Side-chain changes in a minibinder against spermidine N(1)-acetyltransferase

The starting design is a helical minibinder of 69 residues, modelled against a mostly helical patch of spermidine N(1)-acetyltransferase from Rhodobacterales.

Target sequence: MIETPRLLLRPARAEDLGDIHKVFSDPQAMRYWDRPPYEDITVTAKLLSGLMNQDPETSFDLVVELDGVCIGKAGMWRTPEIGYILHPDHWGKGLAFEALSAFLPRAFERFDRELVFKAECDPRNLASGALLRKLGFRRTRQEKANFGYGDVEWCDTDYYEFIRPELRIC

Starting binder: MTLLERLVQLFAFRFDRFLRENPGASPEEIKRAAEEIVEGIIEANREGLTEEQITFLRLLAEGYAKDYE

Structure prediction before any mutation:
Amino acid sequence: MIETPRLLLRPARAEDLGDIHKVFSDPQAMRYWDRPPYEDITVTAKLLSGLMNQDPETSFDLVVELDGVCIGKAGMWRTPEIGYILHPDHWGKGLAFEALSAFLPRAFERFDRELVFKAECDPRNLASGALLRKLGFRRTRQEKANFGYGDVEWCDTDYYEFIRPELRIC
Amino acid sequence: MTLLERLVQLFAFRFDRFLRENPGASPEEIKRAAEEIVEGIIEANREGLTEEQITFLRLLAEGYAKDYE
Repeated sequence: MIETPRLLLRPARAEDLGDIHKVFSDPQAMRYWDRPPYEDITVTAKLLSGLMNQDPETSFDLVVELDGVCIGKAGMWRTPEIGYILHPDHWGKGLAFEALSAFLPRAFERFDRELVFKAECDPRNLASGALLRKLGFRRTRQEKANFGYGDVEWCDTDYYEFIRPELRIC
Repeated sequence: MTLLERLVQLFAFRFDRFLRENPGASPEEIKRAAEEIVEGIIEANREGLTEEQITFLRLLAEGYAKDYE
């Protein structure tokens, strides 16, 4: 559990289903995600159950709570990859930066043998790319047309890395 | 660990076992198995579950089955 000025990053619970479904069913939120929006809440329930019962040896993935409401998730579904998603109603307020700035030091403490964390985004997702660079990630590689997004298009991928600070997290 | 978290794990275990024991199961057979597994879990534990938790378990089982169409 990680506290910030506005946010609580915490383990998922079943009661988050309605809130998290609003995020994963939103076309704007999911535009650059690894699949189209979840129209069916049963698919969201399966995702949420995975968050609730994640393997602590490989995962550190948290819901993002604002004022008692789950507004998305942030963290590591599987080390060393960082990901996040917030509902569009909460964009443009510095909340993703606040969440991930607090998360990264705690992730390095938890996975103390990892030297580098990774993230990926669609190069057209300018906001995500800017966020990653602001956090201190550096783009290391690009791949063109390397995966399909539903049955609509093939997408490019930018790859980012965050190198462990020189133990300044202590 | 809460009761619900244990039952989610139990569902996943039994569903995975069904798939391993029935590698040729049709999507319809898989859907039926998920329903039978989750309803059995609910029946055995109803006194410890709220209606909201029962609804979550049913949605979960349906979600597992949808991976197989």

Binder helix 3 supplies most of the interface. Its Phe56 nestles among target Ala14, Leu17, Ala45, Leu48, Ser49 and Met52. Binder Leu59 and Glu62 rest on target Thr42, Leu60 meets target Lys46 and Ser49, and Tyr64 lies against the same lysine. Salt bridges join binder Lys66 to target Asp40 and binder Asp67 to target Lys46. From binder helix 1, Gln9 hydrogen-bonds to target Asn53. All structures and binding outcomes here are predictions, untested by experiment.

1. Leu60Ile, in binder helix 3, is predicted to improve binding. Leucine contacts target Lys46 and Ser49, while isoleucine keeps Ser49 and trades Lys46 for Ala45. Branching nearer the backbone may fit better against the small alanine. This variant becomes the baseline.

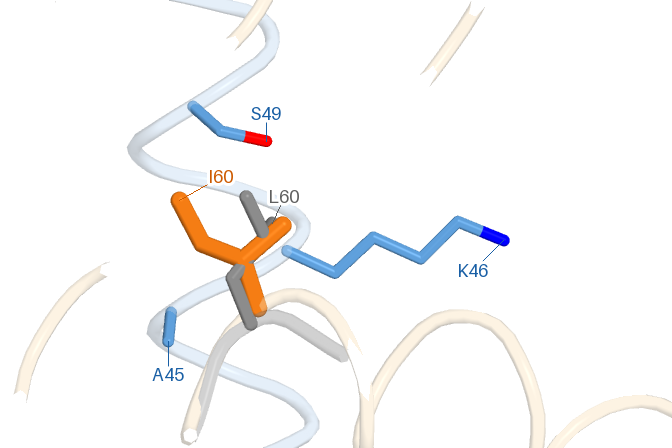
Binder Leu60Ile, with the old side chain in gray, the new one in orange, and target Ala45, Lys46 and Ser49 in blue. These views use one predicted model apiece and draw its polar contacts as dashes; only those that persist from model to model count as bonds in the text.

2. With Glu5Gln, in binder helix 1, computed binding goes up. Glutamate only grazes target Met52 and Asn53. Glutamine hydrogen-bonds to the Met52 backbone and rests against Asn53, to which its own backbone also hydrogen-bonds. A neutral amide can donate a hydrogen bond where a carboxylate cannot, which plausibly explains the gain. The change is kept.

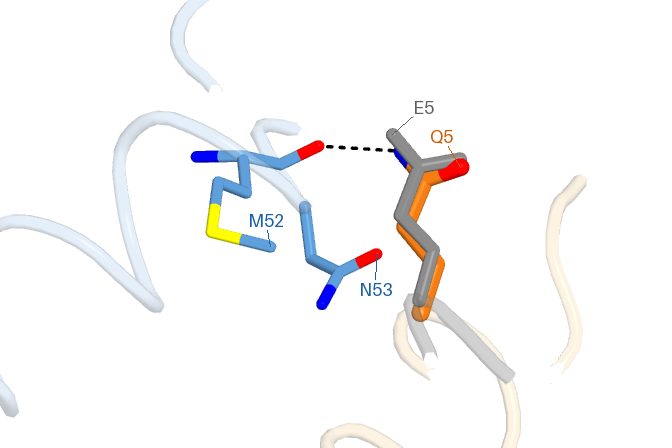
Binder Glu5Gln beside target Met52 and Asn53.

3. Ile60Val is computed to be strongly favorable. Both binder side chains touch target Ala45 and Ser49, so the contacts alone do not explain the gain. Valine keeps the branch with one carbon fewer, perhaps letting the helices settle together more comfortably. The baseline now carries Gln5 and Val60.

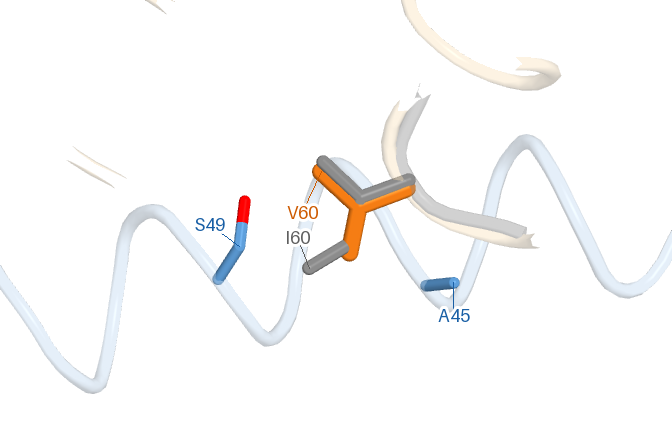
Binder Ile60Val with target Ala45 and Ser49.

4. Gln5Trp sends computed binding sharply down. Tryptophan still hydrogen-bonds to the backbone of target Met52 and to Asn53, and lies against both, but the bond from the binder backbone to Asn53 is gone. The large indole may disturb a geometry that suits the slimmer amide. Gln5 stays.

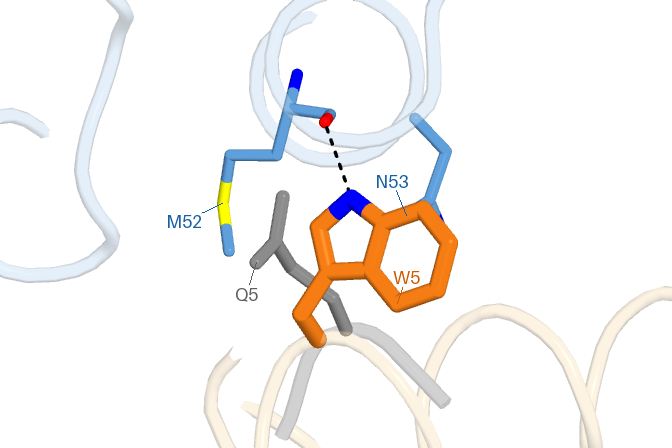
Binder Gln5Trp next to target Met52 and Asn53.

5. Leu59Phe, in binder helix 3, is predicted to impair binding severely. In the baseline, leucine only brushes target Leu17, Ile41, Thr42 and Ala45. With phenylalanine the binder cannot be placed reliably, so its contacts are unknown, though a rigid ring may be too broad for this space. Leucine is retained.

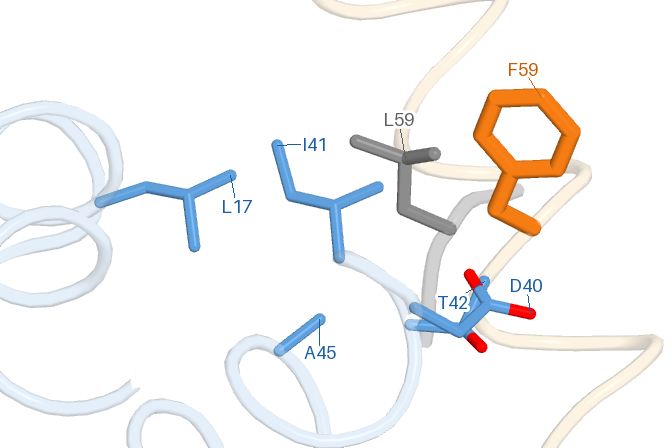
Binder Leu59Phe among target Leu17, Asp40, Ile41, Thr42 and Ala45.

6. Asp67Ser, near the end of binder helix 3, leaves computed binding about level. The salt bridge to target Lys46 gives way to a faint contact from serine. The charge pair apparently contributes little overall, as is common when water competes for the charges. The baseline keeps Asp67.

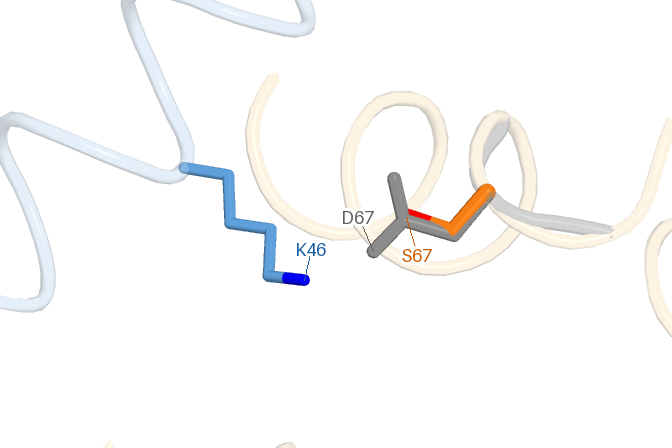
Binder Asp67Ser and target Lys46.

7. Gln9Tyr, in binder helix 1, makes essentially no difference to predicted binding. Although Gln9 hydrogen-bonds to target Asn53 in the starting design, it hardly reaches that residue in the baseline, and the same is true of tyrosine. The position seems peripheral, and the change is not adopted.

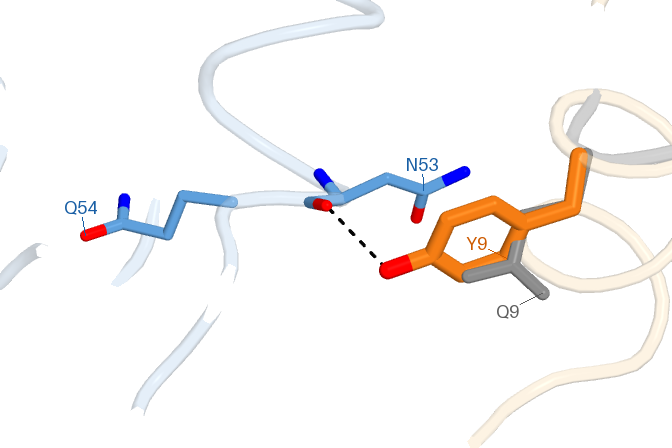
Binder Gln9Tyr near target Asn53 and Gln54.

8. Gly63Val, in binder helix 3, is computed to be highly unfavorable. Glycine sits just within reach of target Thr42, Val43 and Lys46, and the valine variant has no dependable binding arrangement. Having no side chain here probably lets the two helices approach closely. Glycine stays.

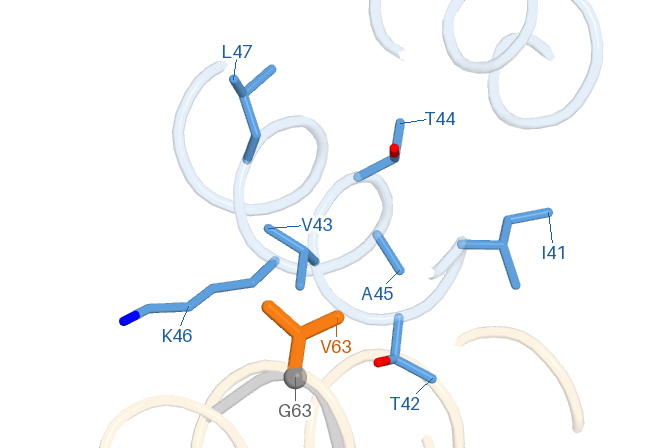
Binder Gly63Val laid onto the earlier design's pose, with target Ile41, Thr42, Val43, Thr44, Ala45, Lys46 and Leu47.

9. With Tyr64Phe, also in binder helix 3, computed binding drops steeply. Either ring lies against target Lys46, and the only chemical difference is the hydroxyl. That group appears to matter, but the contacts do not show why. The baseline retains tyrosine.

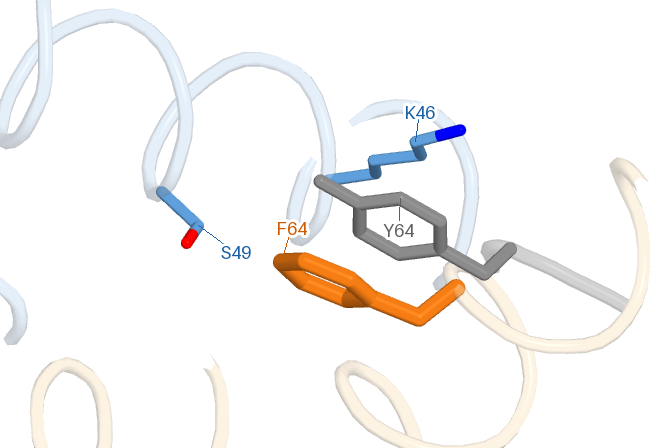
Binder Tyr64Phe alongside target Lys46 and Ser49.

10. Gly63Tyr is predicted to impair binding greatly. Glycine's light contact with target Thr42, Val43 and Lys46 gives way to a complex too uncertain to interpret. Since valine fares likewise, lack of room is a likelier cause than anything particular to an aromatic ring. The change is dropped.

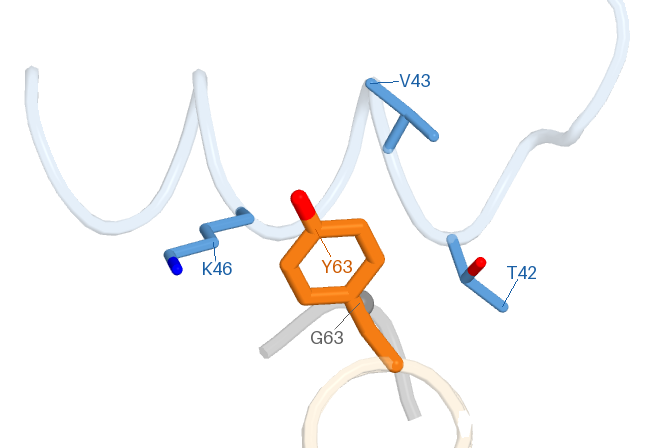
Binder Gly63Tyr with target Thr42, Val43 and Lys46.

11. Leu4Trp, in binder helix 1, is computed to be very unfavorable. Leucine skims target Ala14 and Met52, whereas tryptophan yields no trustworthy placement. The indole might crowd the interface edge or disturb the binder's own packing. Leu4 remains.

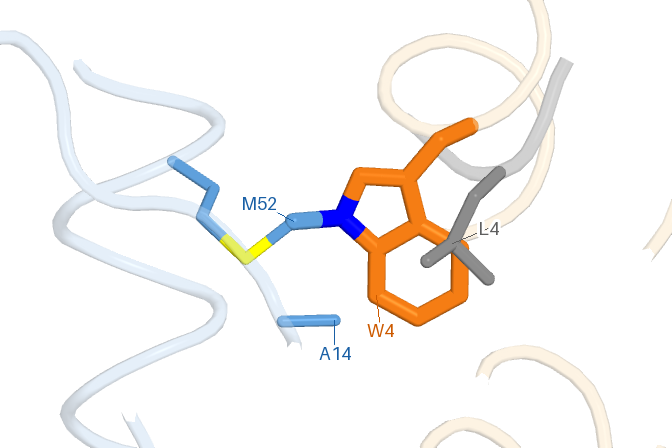
Binder Leu4Trp near target Ala14 and Met52.

12. Phe56Arg brings computed binding far down. Phenylalanine fills the largely nonpolar patch formed by target Ala14, Leu17, Ala45, Leu48, Ser49 and Met52, and with arginine no reliable complex emerges. Losing the ring and introducing a charge into these surroundings probably removes the main anchor. Phe56 is kept.

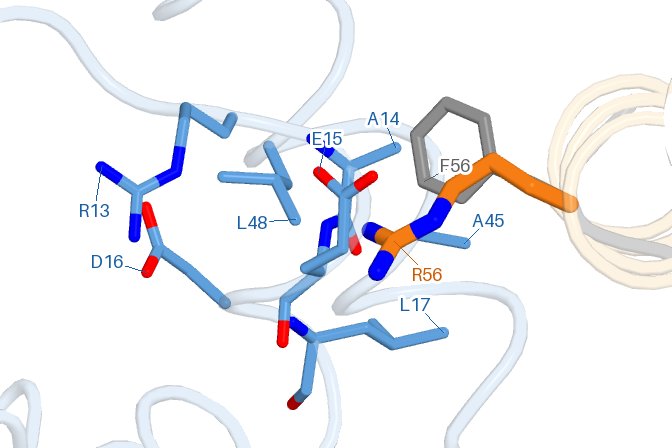
Binder Phe56Arg laid onto the earlier design's pose, with target Arg13, Ala14, Glu15, Asp16, Leu17, Ala45 and Leu48.

13. Leu4Glu is predicted to impair binding substantially. Glutamate engages target Ala14 and Met52 more fully than leucine does, and binder Gln9 regains its hydrogen bond to target Asn53. However, the new carboxylate lies close to target Glu15. Repulsion, along with the loss of a well-fitting nonpolar side chain, may outweigh the added contacts. The baseline stands.

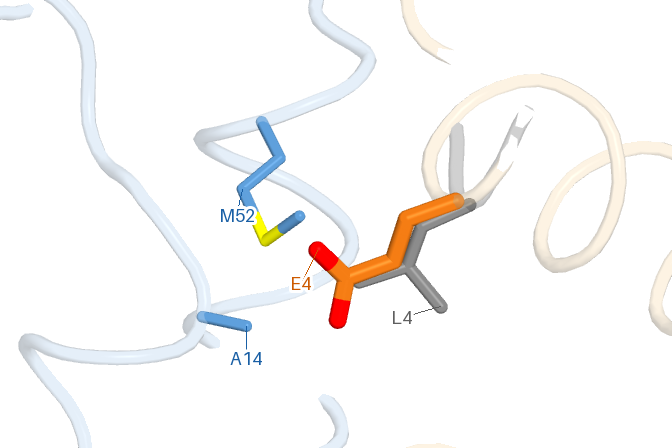
Binder Leu4Glu beside target Ala14 and Met52.

14. For Leu59Thr, computed binding goes down by a wide margin. Threonine sits against target Thr42 and Ala45, which leucine only brushes, but binder Phe56 loses its contact with target Ala45. Taken with the phenylalanine variant, this suggests that leucine's size and shape help seat helix 3 and its anchor. Leu59 stays.

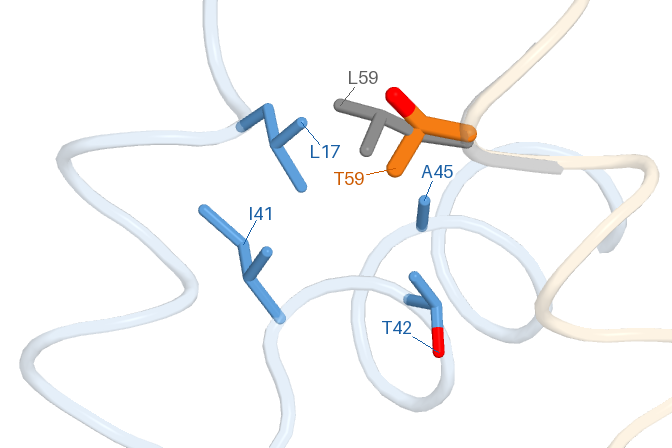
Binder Leu59Thr among target Leu17, Ile41, Thr42 and Ala45.

15. Val60Pro is computed to be strongly unfavorable. Proline keeps valine's contacts with target Ala45 and Ser49, and binder Lys66 gains a hydrogen bond to target Thr42. Yet binder Gln5 loses its packing and backbone hydrogen bond with target Asn53, and binder Phe56 parts from target Ala45. Proline lacks the backbone NH that a helix needs, so it may distort helix 3 and shift the whole binder. Valine is retained.

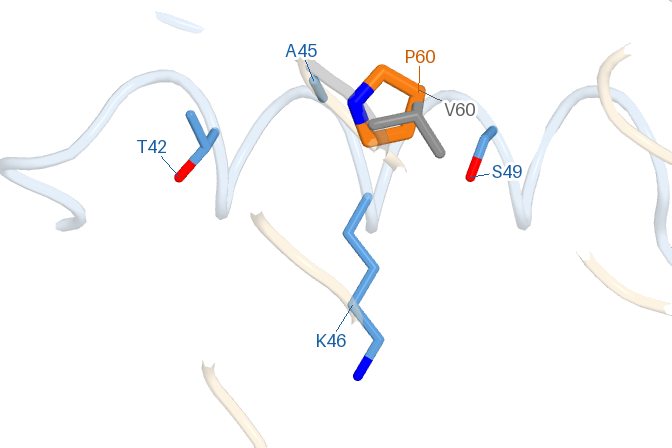
Binder Val60Pro with target Thr42, Ala45, Lys46 and Ser49.

16. With Leu4Phe, computed binding falls heavily. The ring rests on target Ala14, which leucine scarcely meets, but neighboring binder Gln5 loses its hydrogen bonds to target Met52 and Asn53 and its packing on Asn53. Together with the tryptophan and glutamate variants, this suggests that the position suits a moderate aliphatic side chain. The baseline is unchanged.

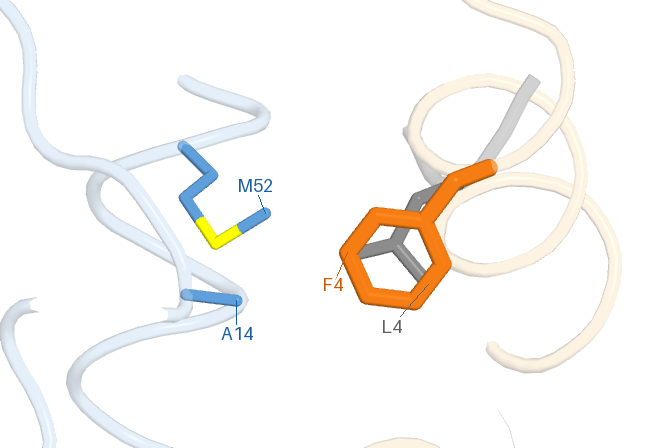
Binder Leu4Phe next to target Ala14 and Met52.

The best design overall is variant 3, carrying Glu5Gln + Leu60Val relative to the start. Its predicted binding is much improved, and its interface is modelled with confidence.

Final binder: MTLLQRLVQLFAFRFDRFLRENPGASPEEIKRAAEEIVEGIIEANREGLTEEQITFLRLVAEGYAKDYE

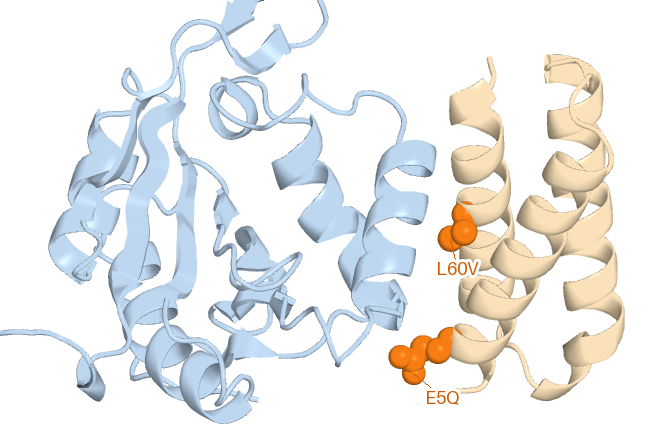
The final complex, with the target in pale blue, the binder in pale orange and the side chains that differ from the start as orange spheres.

Against this target, the predictions favor a binder helix anchored by Phe56 in the nonpolar patch around target Leu17, Leu48 and Met52. Along that helix they prefer a compact, branched valine at 60 facing target Ala45 and Ser49, glycine at 63, and tyrosine with its hydroxyl at 64 against target Lys46. On binder helix 1, they favor glutamine at 5 for hydrogen bonds to target Asn53 and the Met52 backbone. Binder Glu62 and Lys66 contact target Thr42 and Asp40 respectively, though no variant tests them, while binder positions 9 and 67 each tolerate the one replacement tried.

The predictions also favor leucine at binder positions 4 and 59, showing that a light contact does not necessarily mean room for change. They count against aromatic bulk at binder positions 4, 5, 59 and 63, valine at 63, threonine at 59, proline at 60, arginine in place of the anchor, and a negative charge near target Glu15.